# A nanobody against L-malyl-CoA/beta-methylmalyl-CoA lyase

Target sequence: MSFFNVKQTKTRLNRSELAVPGSSPDFFEKAAKSNTDVIFLDLEDSVAPDDKEKARTNIIKALNEINFGNKVISVRINGLDTHYMYRDVVDILEQGGERLDLIMIPKVGTDKDVYAVDMLVTQIEDKIKKKKK

Starting nanobody sequence: QVQLVESGGGLVQAGGSLRLSCGASGTGFTIAMMGWYRQASGKQRELVASITIGGRINYADSVKGRFTISRDNAKNTVYLQMNSLKPEDTAVYYCKALAVYGLRESEYWGQGTQVTVSS

Folding the sequences together gives this model.
């Protein structure tokens, strides 16, 4: 134990991780009523390959239909090394992006991985903004 | 580790204005939400305003129309413009940041800045 550690903010509170598999939509309402400030909806490791497209549809439905209140909603997409990634980004942003706060990219290997997803997001957001005007 | 630096508090007459700011620094995280809470003497801390990285805003009913929260995501800095201040707004104002790393969340609080509104 050392007093040398700098106390730079007053308090850090760790909350329980709440990751909900997109393939388990029955848990989405429970997550919405939970104590957490962030909801992590998962398309990646907690979702079997055969369920990933259905999980995407389940998450889109939840983003449009469930009242998550003031919680931050994060979706973890599939990796850039999979064929699921581009459809994860496109469909979720186009059909559920108004409620969504964060996209989480698994296993980021380089800054180019982030750039690629950001370019897709930017193009989709430009299309949505153009359509609304 | 997230470090929060608050500024902008002080003494002001009723009807006046103040602008609070809070910057979050550190690496390896995303600041998913920033906001302001306040605690008047002898009372519980209450939400004043919050804003997510996506721009979703929440205000307490008591400040709607008088306070405006905004955020500069590039600087991880949140601002609270407080107009038409009332003595009831007197409190210590705390910056809050909700940090996300992986599938984990952690909340951080500033040390607080005093706002005193005299009649």

The target is L-malyl-CoA/beta-methylmalyl-CoA lyase from an unclassified alphaproteobacterium, possibly just one domain of it. The site combines hydrophobic strand residues (V38, F40, V72, L102) with loops bearing the acidic D37 and D101. The nanobody's CDR3 lies over D37, V38 and F40, its CDR1 meets V72, and its CDR2 reaches D101.

All structures and binding effects here are computed, and none has been measured. Numbering runs sequentially along each chain, without an antibody scheme. Each candidate makes one swap in the nanobody and is compared with the baseline, the best design so far.

## CDR3 and CDR2 at the acidic loops

Problem: What does E107Y do, near the end of CDR3?

Solution: It is predicted to be harmless but no improvement, and is not kept. The glutamate touches target L13 and sits near the like-charged D37. Tyrosine hydrogen-bonds to D37 and contacts target K10, but the pose shifts and binder T52 loses its hold on D101. Gain and loss may cancel.

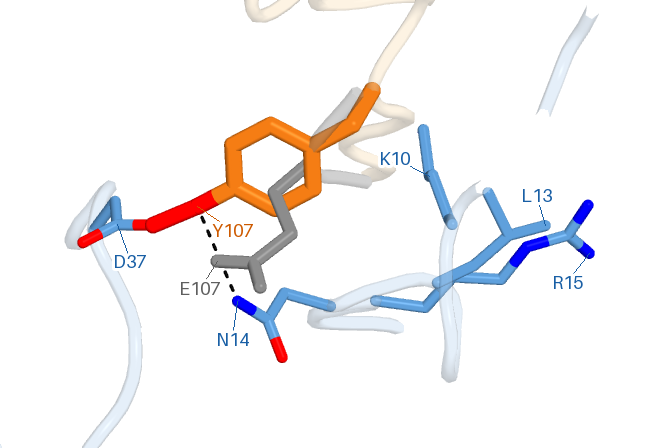
E107Y with target K10, L13 and D37; in close-ups the old side chain is gray, the new one orange and the target's residues blue. These views use one predicted model apiece and draw its polar contacts as dashes; only those that persist from model to model count as bonds in the text.

Problem: How does T52S in CDR2 fare?

Solution: It scores level with the baseline, which stays. Threonine packs against and hydrogen-bonds to target D101, whereas the smaller serine only grazes V72 in a shifted pose. The lost contacts would suggest a cost, so they do not explain the tie.

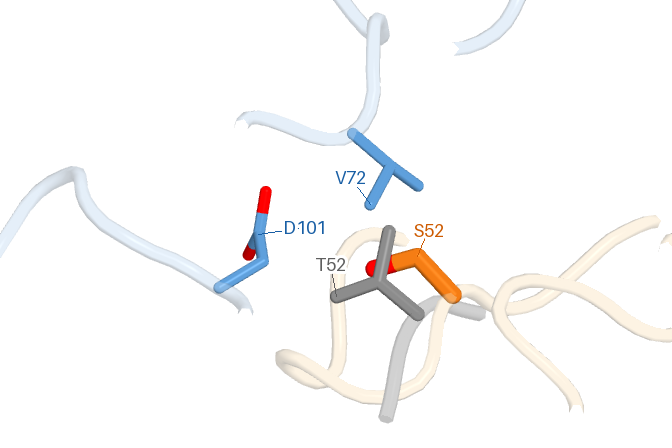
T52S with target V72 and D101.

Problem: What follows from L103I, in the middle of CDR3?

Solution: The swap is predicted to weaken binding and is dropped. Leucine rests on target F40 and R76. Isoleucine keeps F40 and meets E17, L18 and M104, while CDR2 loses contacts at D101 and E98. Branching next to the backbone may fit less well here despite similar hydrophobicity.

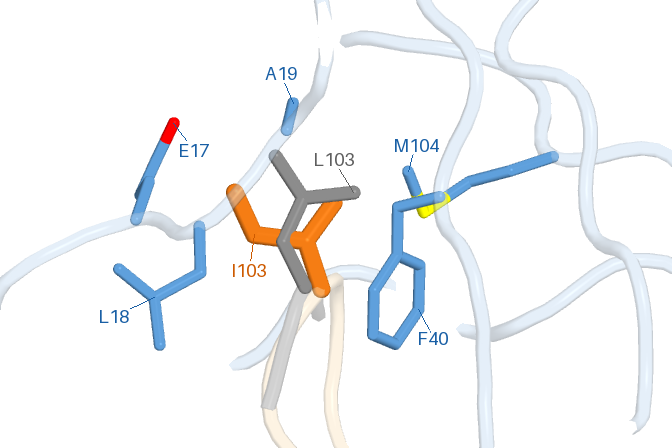
L103I with target E17, L18, F40 and M104, the old binder overlaid on the new pose.

Problem: Does shortening the acid with E107D matter?

Solution: Predicted binding is about unchanged, and the baseline stands. Aspartate gives up the contact with target L13 but still puts a negative charge near D37, so any repulsion probably persists.

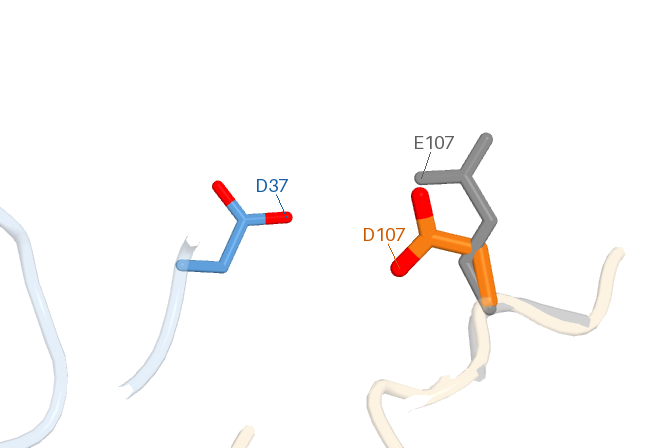
E107D with target D37, the old binder overlaid on the new pose.

Problem: And E107H, at the same position?

Solution: This candidate is expected to be a stronger binder and becomes the baseline. Histidine replaces the like charge with packing and a hydrogen bond to target D37. As the pose shifts, binder L98 gains V72, and binder R56 trades backbone hydrogen bonds at E98 and R99 for one at K71. Tyrosine also bonds to D37, so histidine's advantage may be doing so without pulling T52 off D101.

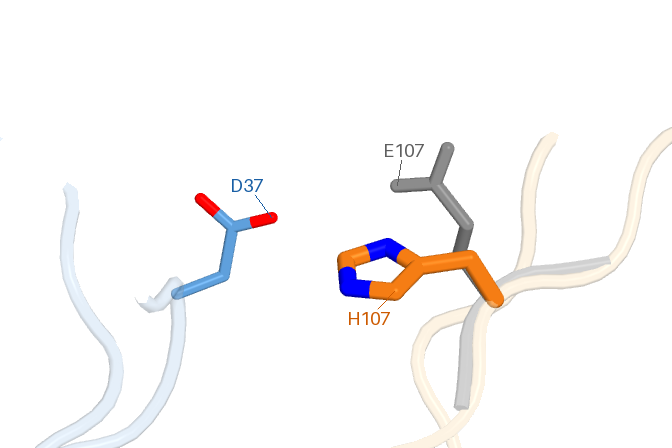
E107H with target D37, the old binder overlaid on the new pose.

## The surface around V72

Problem: What happens with M33R in CDR1?

Solution: It is predicted to be neutral and is not carried forward. Methionine lies against target V72, while arginine forms a salt bridge with D37 and a hydrogen bond to the N70 backbone. The pose moves, and binder R56 loses its bonds to D101 and K71, perhaps offsetting the gain.

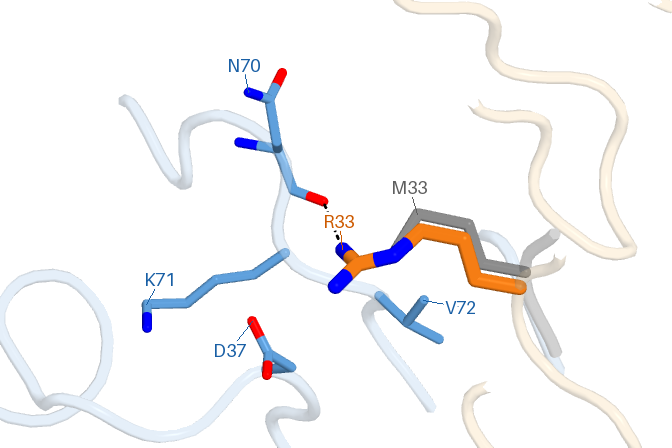
M33R with target D37, N70 and V72.

Problem: How does R56Q in CDR2 compare?

Solution: It scores below the baseline and is set aside. Arginine forms a salt bridge with target D101, bonds to the K71 backbone and packs against R99 despite their shared charge. Glutamine keeps the R99 packing and bonds to the E98 backbone, while binder G54 bonds to D101 in the shifted pose. These neutral contacts apparently cannot replace arginine's.

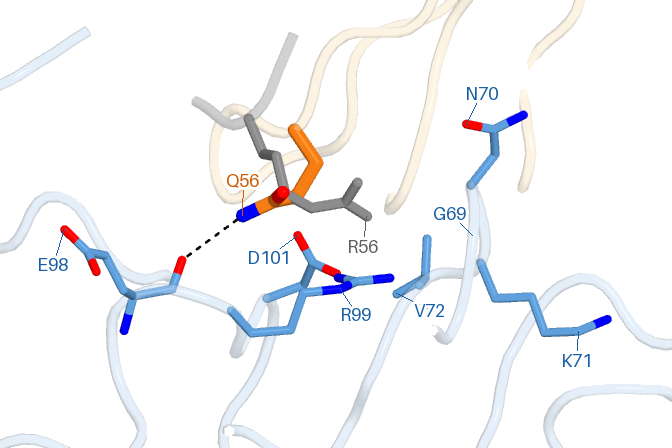
R56Q with target K71, E98, R99 and D101.

Problem: What is the effect of L98P in CDR3?

Solution: It is predicted to be very harmful and is discarded. Leucine covers target D37, V38 and V72. The proline candidate cannot be placed on the target reliably, so its contacts are unknown. Proline restricts the backbone and lacks an amide hydrogen, which could distort CDR3.

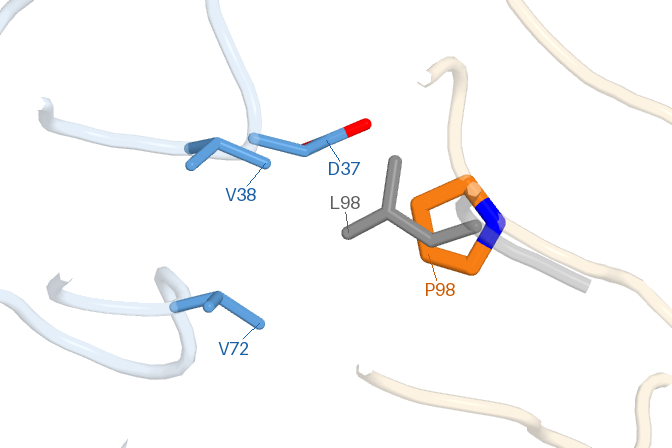
L98P laid onto the earlier design's pose, with target D37, V38 and V72.

Problem: Where does R56M leave the design?

Solution: Predicted binding falls sharply, so arginine stays. Methionine still lies along target R99 but makes neither the D101 salt bridge nor the K71 hydrogen bond, and the pose shifts. A long side chain without polar bonds seems insufficient here.

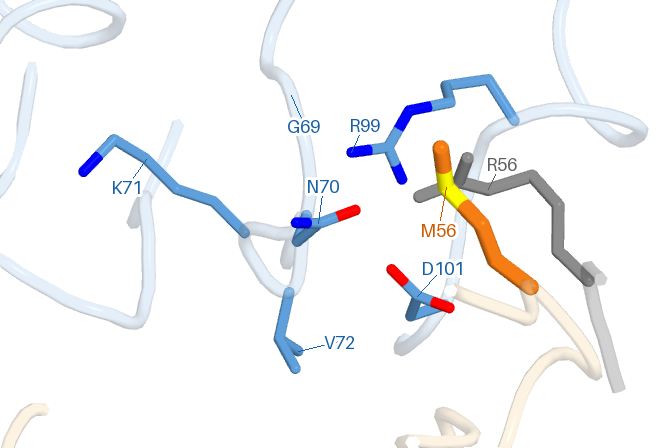
R56M with target K71, R99 and D101.

## The hydrophobic strands and the CDR2 edge

Problem: What does L103V change?

Solution: It is predicted to diminish binding and is not kept. In this baseline, leucine touches target S16, F40 and M104. Valine keeps F40 and picks up L18 but loses the others. Like isoleucine, it branches early, and it may fill the space less well than leucine.

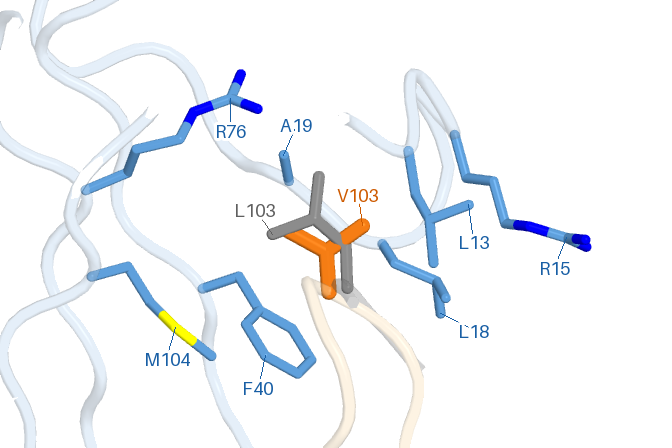
L103V with target L18, F40 and M104.

Problem: How does R56N perform?

Solution: A weaker binder is expected, and the baseline holds. Asparagine hydrogen-bonds to the backbone of target G69 but loses arginine's contacts with K71, R99 and D101. As with glutamine, binder G54 bonds to D101, which may help explain why both amides cost less than methionine.

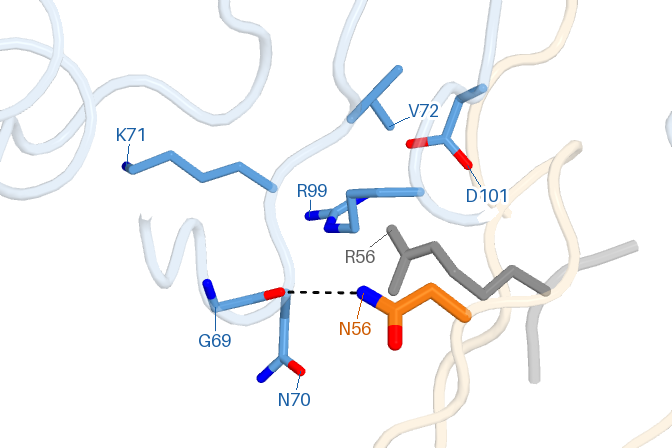
R56N with target G69, K71, R99 and D101.

Problem: What comes of A32S in CDR1?

Solution: It scores far below the baseline and is rejected. Alanine and serine both sit against target V72, and binder V100 even gains L102, so the contacts do not account for the drop. One possibility is the cost of burying a hydroxyl on a hydrophobic surface without a bonding partner.

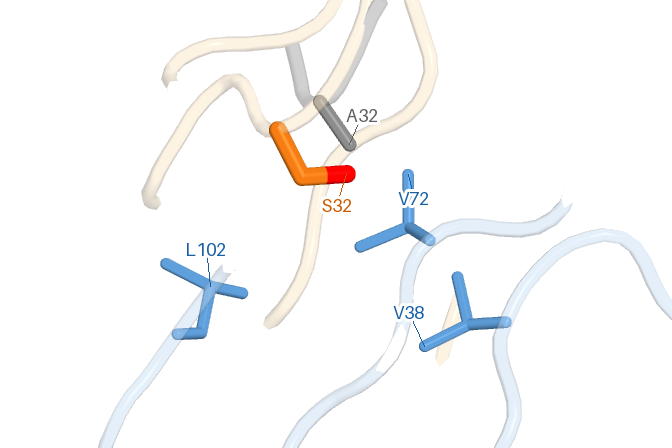
A32S with target V38, V72 and L102.

Problem: And R56S, back in CDR2?

Solution: It is predicted to weaken binding greatly, and arginine remains. Serine hardly reaches target R99 or D101, and the pose shifts. Like methionine, it offers no replacement for arginine's salt bridge or backbone hydrogen bond, which may be why these two fare worst at this position.

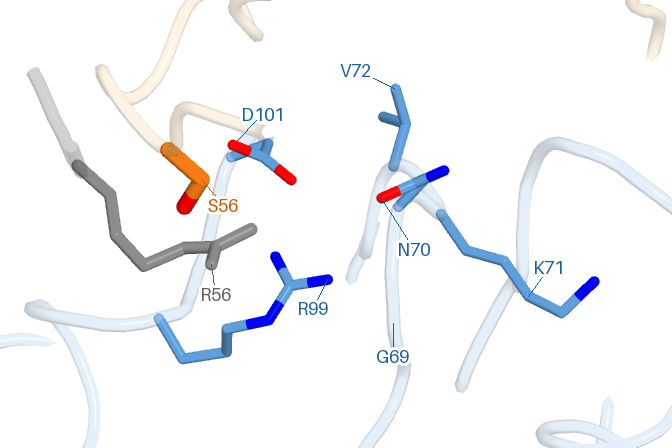
R56S with target K71, R99 and D101.

## Along CDR3 and across to CDR2

Problem: What does R104G do in CDR3?

Solution: It is predicted to be harmful and is dropped. In this baseline the arginine sits near the like-charged target R12, so the contacts give little reason to expect a loss. Glycine only brushes S16 and F40, and binder E105 loses T36. Added backbone flexibility may unsettle the loop.

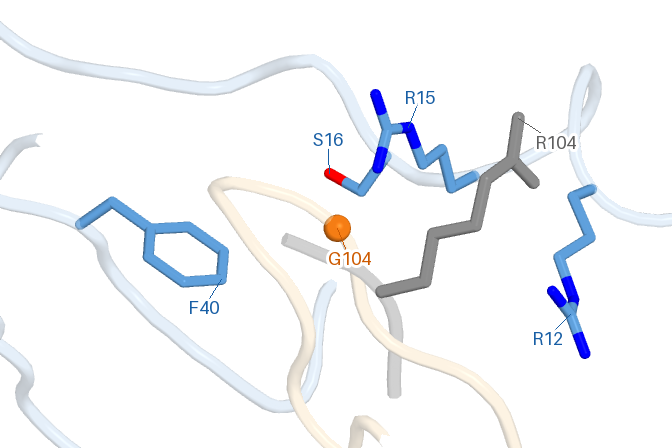
R104G with target R12, S16 and F40.

Problem: How does L98K turn out?

Solution: This candidate is expected to be a much weaker binder and is discarded. Lysine gains a salt bridge with target D37 but gives up leucine's packing on V38 and V72. The pose shifts, and binder T52 lets go of D101. The charge pair seems a poor trade for hydrophobic cover.

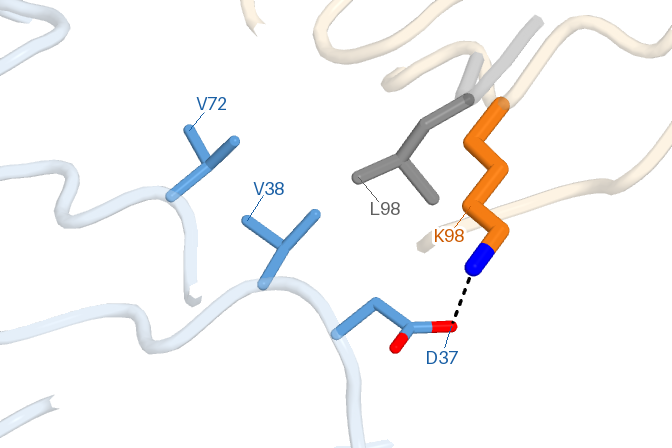
L98K with target D37, V38 and V72.

Problem: What about L103R?

Solution: It scores below the baseline, so leucine stays. In a shifted pose, arginine touches target A19 and F40, loses S16 and M104, and brings positive charge close to R76. Repulsion may contribute, but the uncharged replacements also lose, which points to leucine's shape.

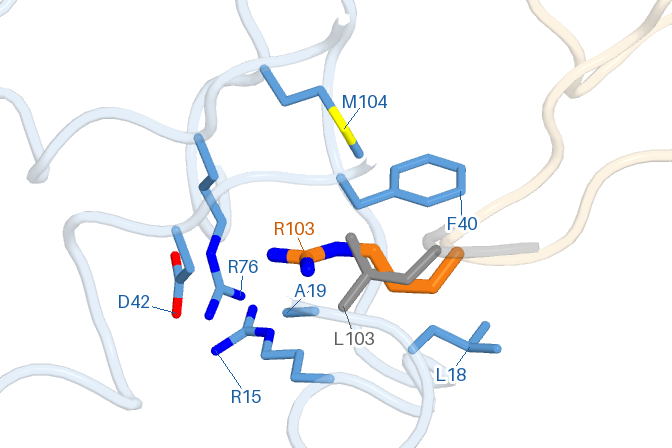
L103R with target A19, F40, R76 and M104.

Problem: What is the result of G54S in CDR2?

Solution: It is predicted to boost binding and becomes the baseline. Glycine scarcely meets target D101. Serine hydrogen-bonds to it and packs against both D101 and F3, with no contacts lost elsewhere. A small hydroxyl side chain plausibly suits this spot by giving the carboxylate another partner without crowding it.

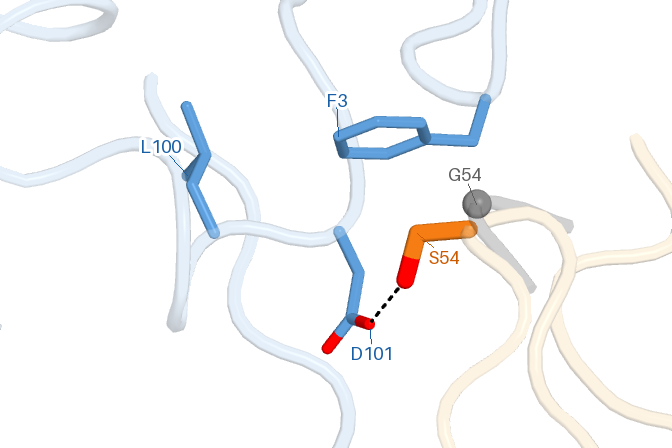
G54S with target F3 and D101.

## What the target asks of a binder

The best design overall carries G54S+E107H. It is predicted to bind far better than the starting nanobody, though its modelled interface is only moderately certain.

Final sequence: QVQLVESGGGLVQAGGSLRLSCGASGTGFTIAMMGWYRQASGKQRELVASITISGRINYADSVKGRFTISRDNAKNTVYLQMNSLKPEDTAVYYCKALAVYGLRESHYWGQGTQVTVSS

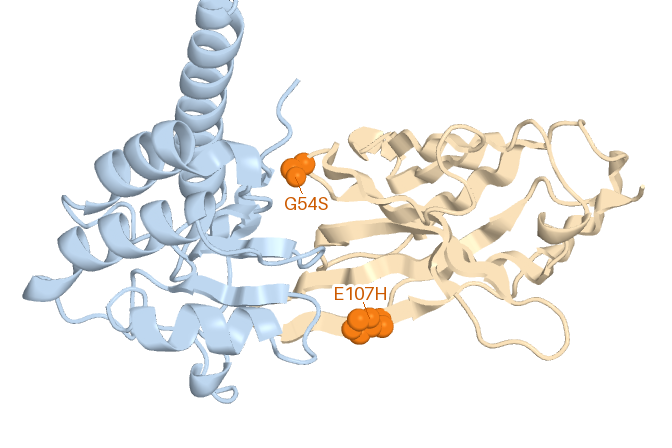
The final complex, with the target pale blue, the binder pale orange and the side chains that differ from the start as orange spheres.

The predictions favor a hydrophobic center flanked by polar partners for the two aspartates. In the center, binder A32 meets target V72, L98 covers V38 and V72, and V100 and L103 rest on F40. Alanine is preferred to serine at 32, and leucine to every alternative tried at 98 and 103.

At target D101, the predictions favor a long, positive side chain at binder position 56 and a small hydrogen-bond donor at 54, with either threonine or serine tolerated at 52. At target D37, they favor histidine at 107, where tyrosine and aspartate do no better than glutamate. Binder K96 and E105 also hold this region, through a salt bridge and hydrogen bonds to the target backbone, but neither is tested by a swap.

The predictions argue against polar or charged side chains in the hydrophobic center, against replacing R56, and against proline at 98 or glycine at 104. They favor new polar bonds that leave the existing packing and the hold on D101 in place.